# Fitting a minibinder to an Aeromonas tail fiber assembly protein

The surface this binder covers has three parts: an exposed loop, a patch of strands bearing aromatic and aliphatic side chains, and one face of a helix. It belongs to a tail fiber assembly protein from Aeromonas, and the sequence shown may be just one domain.

Target sequence: MYQYSPSTKGFYLVGLSANIPADAIEISNEAYQQLREGESKGLVITISDAGQPELMSPPPPTEQQLLDQAVQIQQQKLKEAYVQMDPLIYLDSLGQCSAQEAENLRQWREYTVDVSRANQQQGWPYNITWPVKPG

Starting binder, 90 residues: GNYSNTLRLRFKLEVLKLFSDKELDYIFRRIERELDGKAEVYFEEDEDGVIHVIVDYYVDEDDDMTDKQIEYKMQDTVFKVFSEEKEKLQ

In silico complex, binder last:
Amino acid sequence: MYQYSPSTKGFYLVGLSANIPADAIEISNEAYQQLREGESKGLVITISDAGQPELMSPPPPTEQQLLDQAVQIQQQKLKEAYVQMDPLIYLDSLGQCSAQEAENLRQWREYTVDVSRANQQQGWPYNITWPVKPG
Amino acid sequence: GNYSNTLRLRFKLEVLKLFSDKELDYIFRRIERELDGKAEVYFEEDEDGVIHVIVDYYVDEDDDMTDKQIEYKMQDTVFKVFSEEKEKLQ
Repeated sequence: MYQYSPSTKGFYLVGLSANIPADAIEISNEAYQQLREGESKGLVITISDAGQPELMSPPPPTEQQLLDQAVQIQQQKLKEAYVQMDPLIYLDSLGQCSAQEAENLRQWREYTVDVSRANQQQGWPYNITWPVKPG
Repeated sequence: GNYSNTLRLRFKLEVLKLFSDKELDYIFRRIERELDGKAEVYFEEDEDGVIHVIVDYYVDEDDDMTDKQIEYKMQDTVFKVFSEEKEKLQ
């Protein structure tokens, strides 16, 4: 018989599992199937007013979670841009860029400015328009 | 980046005491086979001396399943295999 524990957010099977939590709720095989399938698709398990496990949509991310994600994306884009620009900056310092290399460097510099200023967008951090990568 | 991960589940199973070491090795190898050879199953002792069954699943870059889908596949396989092998003891 399957059981669900709200405190551990885990499933247990009587006769197999050791140390099943005291708050575990007995569920049918069909309920187990539905709950695990729902969770595998991104739904979350909550306890209904009747005290039974049920599926719901996940809560929206907090503002702090969105900020952390936006900053991470921003840093990743800047890191990629600097990797691309580094040899072009060196060639430019020597006066050795081709016309195409000079234009490529210009485009990456514009991109880095736009990425660096993403936090100035009206939608930050909830709805961000990232600039299109050169090339 | 998005390089493949190892997903790990830990199980405390009272059913282990019903099986010999040889039978447990057979069961672990069966779980590994049913997970398409992408998993390793072994014992780990925690700080308190409690034995856990560990399933490490190696996620391929080609894998279509999400981490959560893989975790439930691992859990279902462990529960299914141990249940079926326990039933054979009767």

At the start, binder residues 12, 14 and 15 make backbone hydrogen bonds to Leu16 and Ala18 in the target's loop. The binder's third helix lies across the rest of the site, including the target's Tyr32 and Arg36.

The structures, and every verdict on whether binding rises, falls or holds, come from computation rather than measurement. Each step applies its swaps to the current lead, the best design up to that point.

## Val15Tyr and Tyr72Trp

How do Val15Tyr and Tyr72Trp affect the bound state? It is predicted to be greatly destabilised. Val15, in the binder's first helix, rests on the target's Leu16, while Tyr72, in the third, lies against the target's Phe11, Arg36, Glu39 and Ser40 and hydrogen-bonds to Glu39. The variant has no reliable placement. Both replacements are bulkier and may crowd the interface, but their effects cannot be separated.

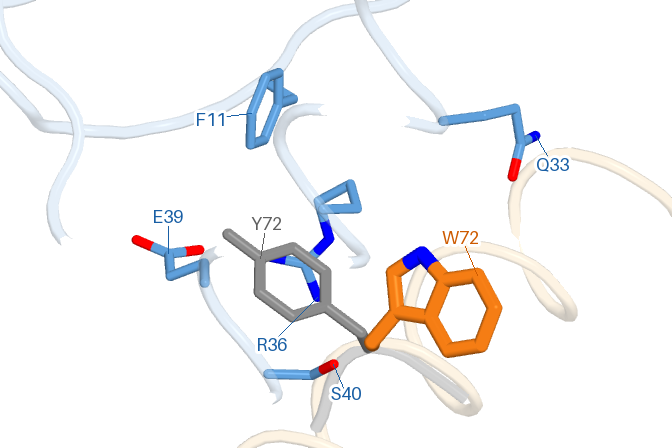
Tyr72Trp near the target's Phe11, Arg36, Glu39 and Ser40, with the old side chain gray, the new one orange and the target's residues blue. Each close-up shows one of several predicted models, with close polar atoms joined by dashes; the text follows the consensus of the predictions, so the two can differ.

## Gln75Glu

Is Gln75Glu likely to hurt the interaction? No, it is predicted to help. Gln75, in the binder's third helix, hydrogen-bonds to the target's Tyr32. Glutamate keeps that bond and adds a salt bridge to the target's Arg36, while binder Tyr72 gains contact with Tyr32. Placing a negative charge beside the arginine with almost no change of shape probably explains the gain. This design becomes the current lead.

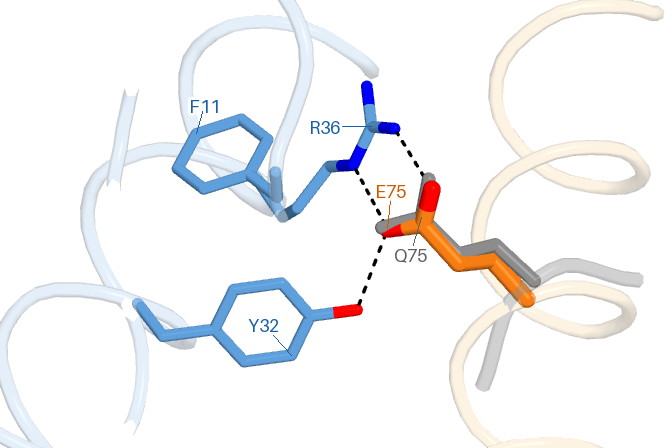
Gln75Glu with the target's Phe11, Tyr32 and Arg36.

## Glu14Asp and Glu75Lys

Is binding worse or better with Glu14Asp and Glu75Lys? Much worse, by prediction. Binder Glu14 lies along the target's loop from Gly15 to Ala18, and Glu75 holds the salt bridge. No convincing complex emerges after the swaps. Lysine would put a positive charge next to the target's Arg36, a plausible cause, although the shorter side chain at 14 may contribute.

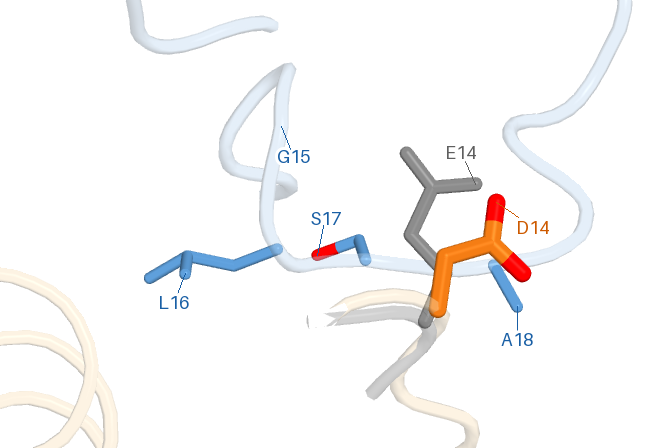
Glu14Asp beside the target's loop from Gly15 to Ala18.

## Leu13Tyr and Phe79Met

Do Leu13Tyr and Phe79Met amount to a gain, a loss or neither? A large predicted loss. The binder's Leu13, in a loop, only grazes the target, whereas Phe79, in the third helix, nestles against the target's Tyr2, Leu13 and Tyr32. The variant's position is uncertain. Flexible methionine may fill that patch less well than a flat ring, or the new tyrosine may disturb the binder's loop.

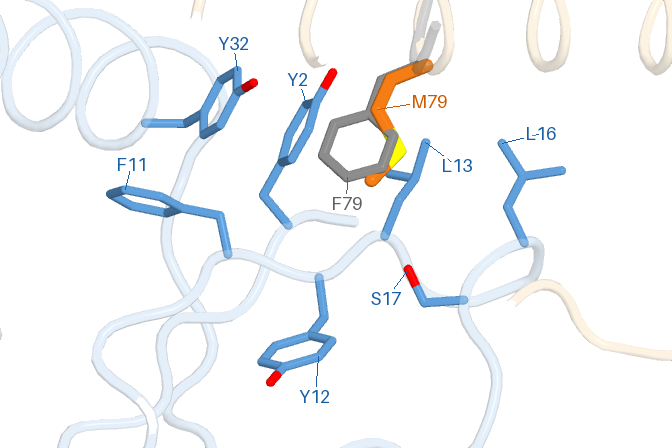
Phe79Met among the target's Tyr2, Phe11, Leu13 and Tyr32.

## Glu14Lys and Phe79Asn

What do Glu14Lys and Phe79Asn do to binding? They are expected to impair it severely. One reverses a charge beside the target's loop, and the other puts a small polar amide where a ring meets the hydrophobic strand patch. With no trustworthy structure to inspect, lost hydrophobic packing is a reasonable guess, though this pair alone cannot establish it.

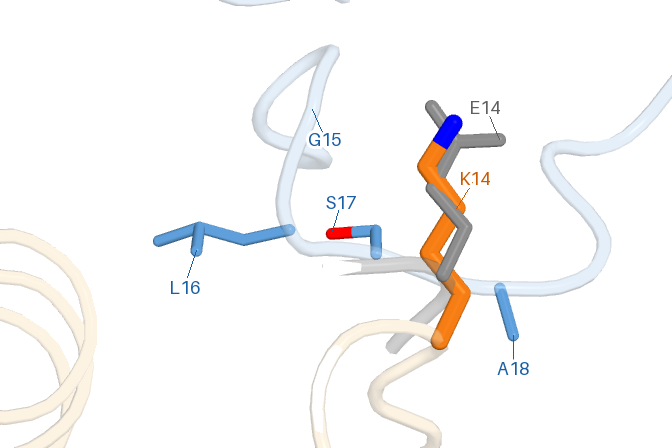
Glu14Lys with the target's Gly15, Leu16, Ser17 and Ala18.

## Phe82Leu

Does Phe82Leu hurt or help? Neither, as predicted binding stays about level. Phe82, in the binder's third helix, leans on the target's Leu16, and leucine does the same. Elsewhere, binder Glu75 settles against Tyr32 and Glu14 loses its packing with Leu16. A hydrophobic side chain seems sufficient at 82, even without a ring. The current lead stays.

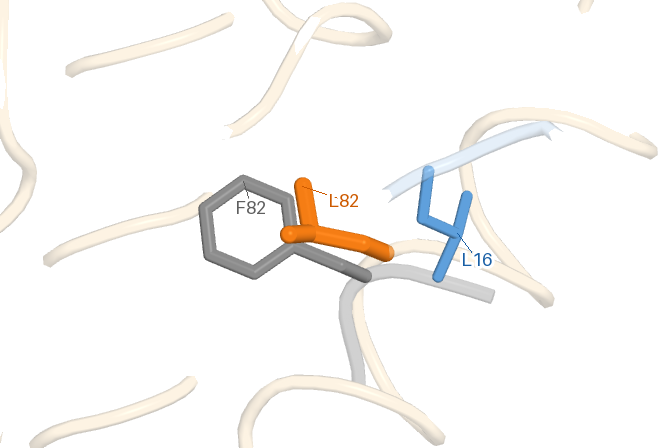
Phe82Leu against the target's Leu16.

## Asp76Leu

What is the impact of Asp76Leu on the bound state? It is essentially unaltered in the prediction. Binder Asp76 starts out with a salt bridge to the target's Arg36, but in the current lead, where Glu75 makes that bridge, it merely brushes Tyr32. Leucine likewise only skims the target's Tyr2 and Tyr32, so little appears to be lost or gained, and the swap is not kept.

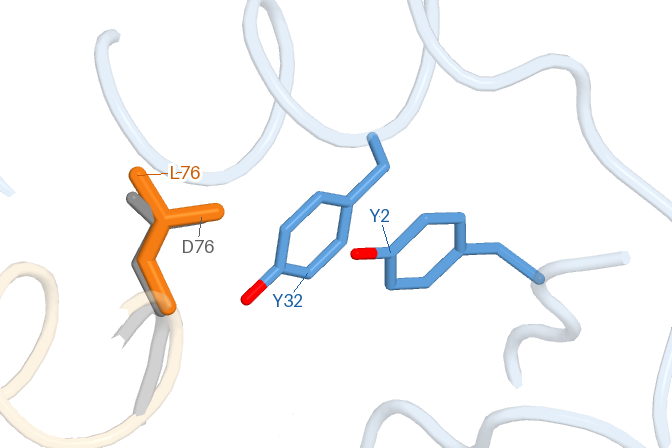
Asp76Leu near the target's Tyr2 and Tyr32.

## Glu14Lys

Might Glu14Lys by itself harm the interaction? No, predicted binding stays about the same. Lysine gives up packing against the target's Leu16 and Ser17 but retains it with Gly15 and Ala18, along with the backbone hydrogen bond to Leu16. That bond needs no particular side chain, which may explain the tolerance. The current lead is unchanged, and Phe79Asn now looks the likelier cause of the earlier paired loss.

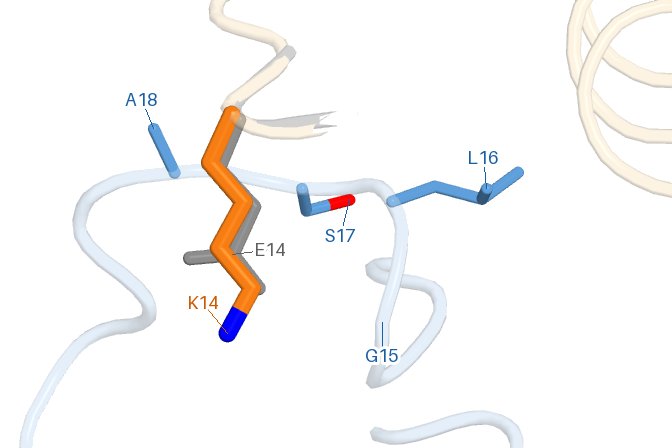
Glu14Lys alongside the target's Gly15 to Ala18.

## Tyr72Arg and Glu75Asp

Is binding better or worse with Tyr72Arg and Glu75Asp? Far worse, as modelled. Binder Tyr72 lies against the target's Tyr32 and Arg36, and Glu75 bonds to both. The variant cannot be placed with confidence. Arginine could repel Arg36, and aspartate, though still negative, may be too short to reach both partners. Either could be responsible.

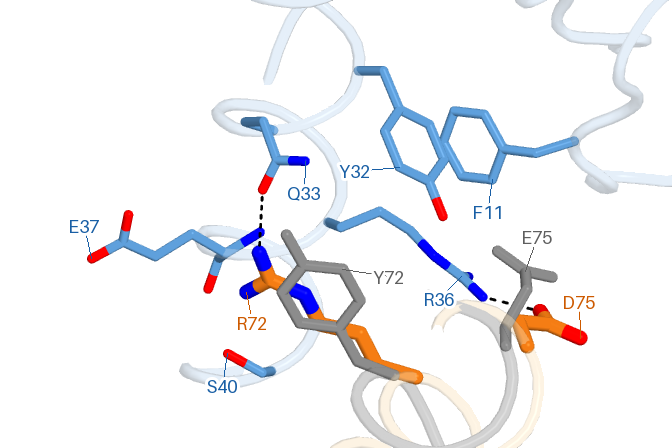
Tyr72Arg and Glu75Asp facing the target's Tyr32, Gln33, Arg36 and Glu37.

## Phe82Asp

Is Phe82Asp a gain, a loss or neutral? A large computed loss. The ring that covers the target's Leu16 gives way to a short, charged side chain, and no dependable bound arrangement remains. Since leucine is tolerated here, the likely problem is pressing a carboxylate, which prefers water, against a hydrophobic partner.

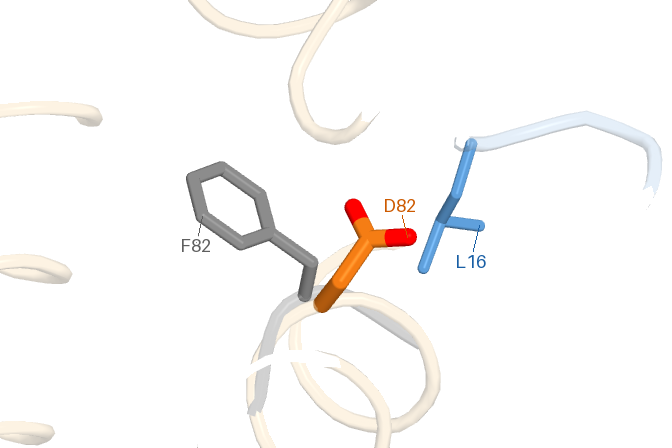
Phe82Asp, laid onto the earlier design's pose, beside the target's Leu16.

## Leu13Ala and Tyr72Asn

What happens to binding with Leu13Ala and Tyr72Asn? It is predicted to weaken. The binder's light touch at 13 disappears, and Asn72 only grazes the target's Arg36 and Glu39, where tyrosine rests on Tyr32 and Arg36. The binder also shifts: its Lys12 now bonds to the backbone of the target's Leu16 instead of Ala18, and Glu14 loses its bond to Leu16. Removing the ring may loosen the fit, but the alanine could share the blame.

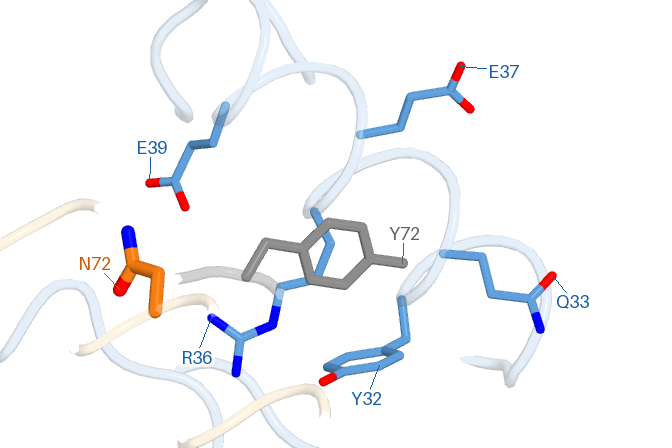
Tyr72Asn with the target's Tyr32, Arg36 and Glu39.

## Gln69Gly and Tyr72Phe

Do Gln69Gly and Tyr72Phe hurt or help? They help, according to the prediction. Gln69, in the binder's third helix, presses on the target's Ser40, which glycine hardly reaches. Phe72 keeps contact with the target's Tyr32 and Arg36 and extends it to Gln33 and Glu37. Nearby, binder Thr66 gains a hydrogen bond to the backbone of Ser40, and Lys68 meets Glu39. Trimming these side chains may let the helices sit closer. Both swaps join Glu75 in the current lead.

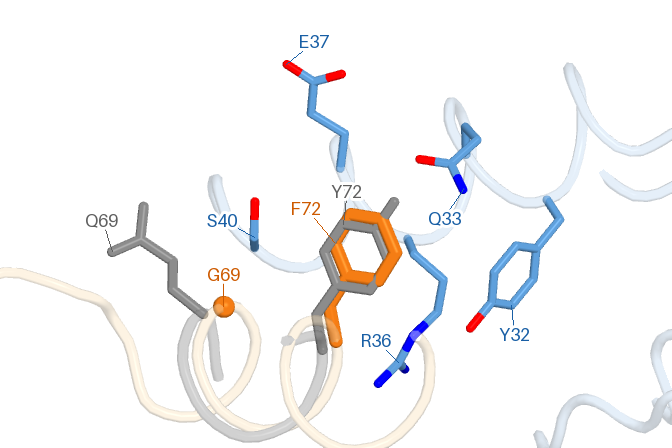
Tyr72Phe and Gln69Gly along the target's Tyr32, Gln33, Arg36, Glu37 and Ser40.

## Glu14Lys and Glu23Gln

How does the bound state respond to Glu14Lys and Glu23Gln? Its predicted stability hardly changes. Lys14 again keeps the backbone bond to the target's Leu16 while covering less of the loop, and binder Leu13 picks up contact with Leu16. Position 23, in the binder's second helix, makes no lasting contact with the target in either form. Neither swap is carried forward.

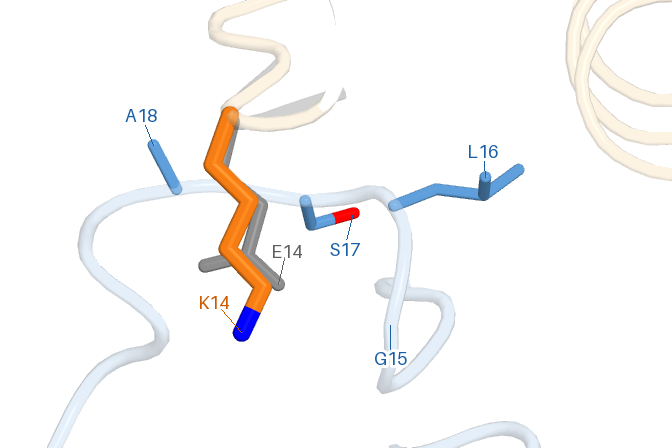
Glu14Lys next to the target's Gly15, Leu16, Ser17 and Ala18.

## Lys12His

Would Lys12His be likely to hurt the interaction? Yes, and badly, in the prediction. Lys12, in a binder loop, makes a backbone hydrogen bond to the target's Ala18, and the variant has no well-defined bound position. Histidine could in principle make the same bond, so the contacts do not explain this result.

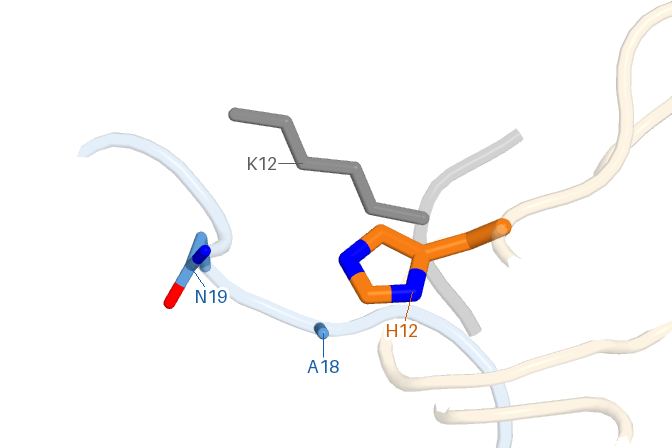
Lys12His, laid onto the earlier design's pose, near the target's Ala18 and Asn19.

## Phe72Tyr

Is binding worse or better with Phe72Tyr? Neither, as it is computed to be about the same. Tyrosine keeps contact with the target's Tyr32, Arg36 and Glu37 but not Gln33. At the target's loop, binder Arg10 takes over the backbone bond to Ala18 from Lys12, and Glu14 loses its bond to Leu16. Because restoring tyrosine costs so little, Gln69Gly may account for much of the earlier joint gain. The current lead keeps Phe72.

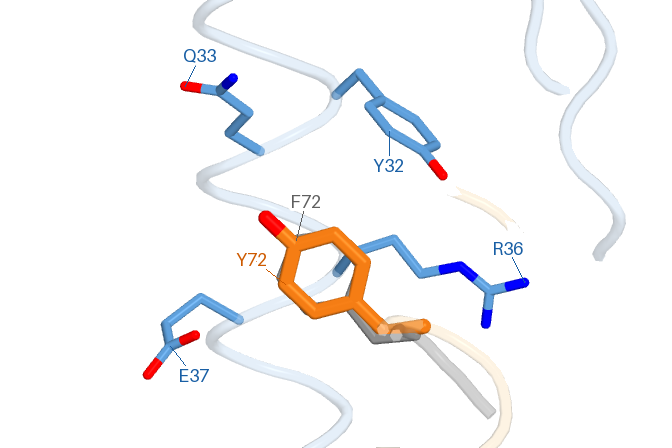
Phe72Tyr against the target's Tyr32, Gln33, Arg36 and Glu37.

## Glu75Thr and Phe79Ala

Should Glu75Thr and Phe79Ala count as a gain, a loss or neutral? A large predicted loss. Threonine lacks the charge and reach with which binder Glu75 engages the target's Tyr32 and Arg36. Alanine removes the ring lying on the target's Tyr2, Tyr12, Leu13 and Tyr32. No credible complex results, probably because neighbouring anchors vanish together, though their shares are unknown.

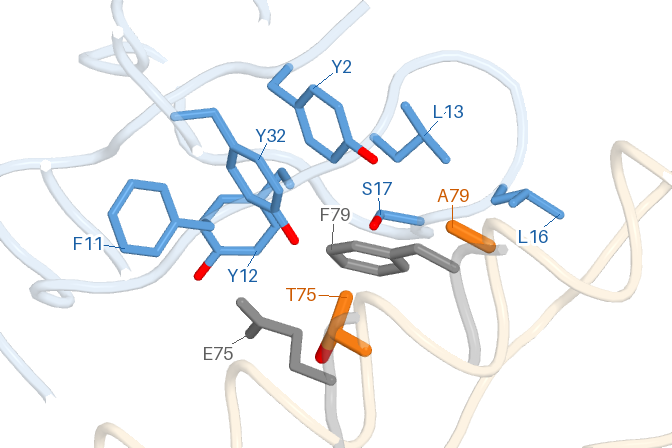
Phe79Ala and Glu75Thr with the target's Tyr2, Tyr12, Leu13 and Tyr32.

## The resulting design

The best design overall carries Gln69Gly, Tyr72Phe and Gln75Glu. It is predicted to bind far better than the starting binder, with a confidently modelled interface.

Final binder sequence: GNYSNTLRLRFKLEVLKLFSDKELDYIFRRIERELDGKAEVYFEEDEDGVIHVIVDYYVDEDDDMTDKGIEFKMEDTVFKVFSEEKEKLQ

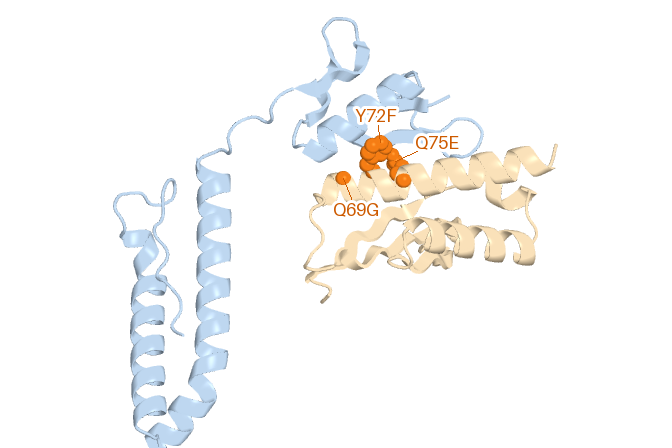
The whole final complex, with the target pale blue, the binder pale orange and the side chains that differ from the start as orange spheres.

## What this target wants from a binder

On the target's helix, the predictions favor glutamate at binder position 75, where it reaches both Tyr32 and Arg36, and phenylalanine or tyrosine at 72. They also favor glycine over glutamine at 69, opposite Ser40. Designs with a positive or shorter side chain at 75, or tryptophan, arginine or asparagine at 72, all fare worse in the models, though each carries a second swap.

Over the strand patch, the predictions favor keeping Phe79, again on evidence from paired swaps. Against the target's Leu16, binder position 82 suits a hydrophobic side chain, either phenylalanine or leucine, and aspartate is one to avoid.

Along the target's loop, the favored design makes backbone hydrogen bonds through binder residues 12, 14 and 15. Position 14 accepts glutamate or lysine, but histidine in place of Lys12 is disfavored. Position 76 offers some freedom, with aspartate and leucine predicted to bind about equally well.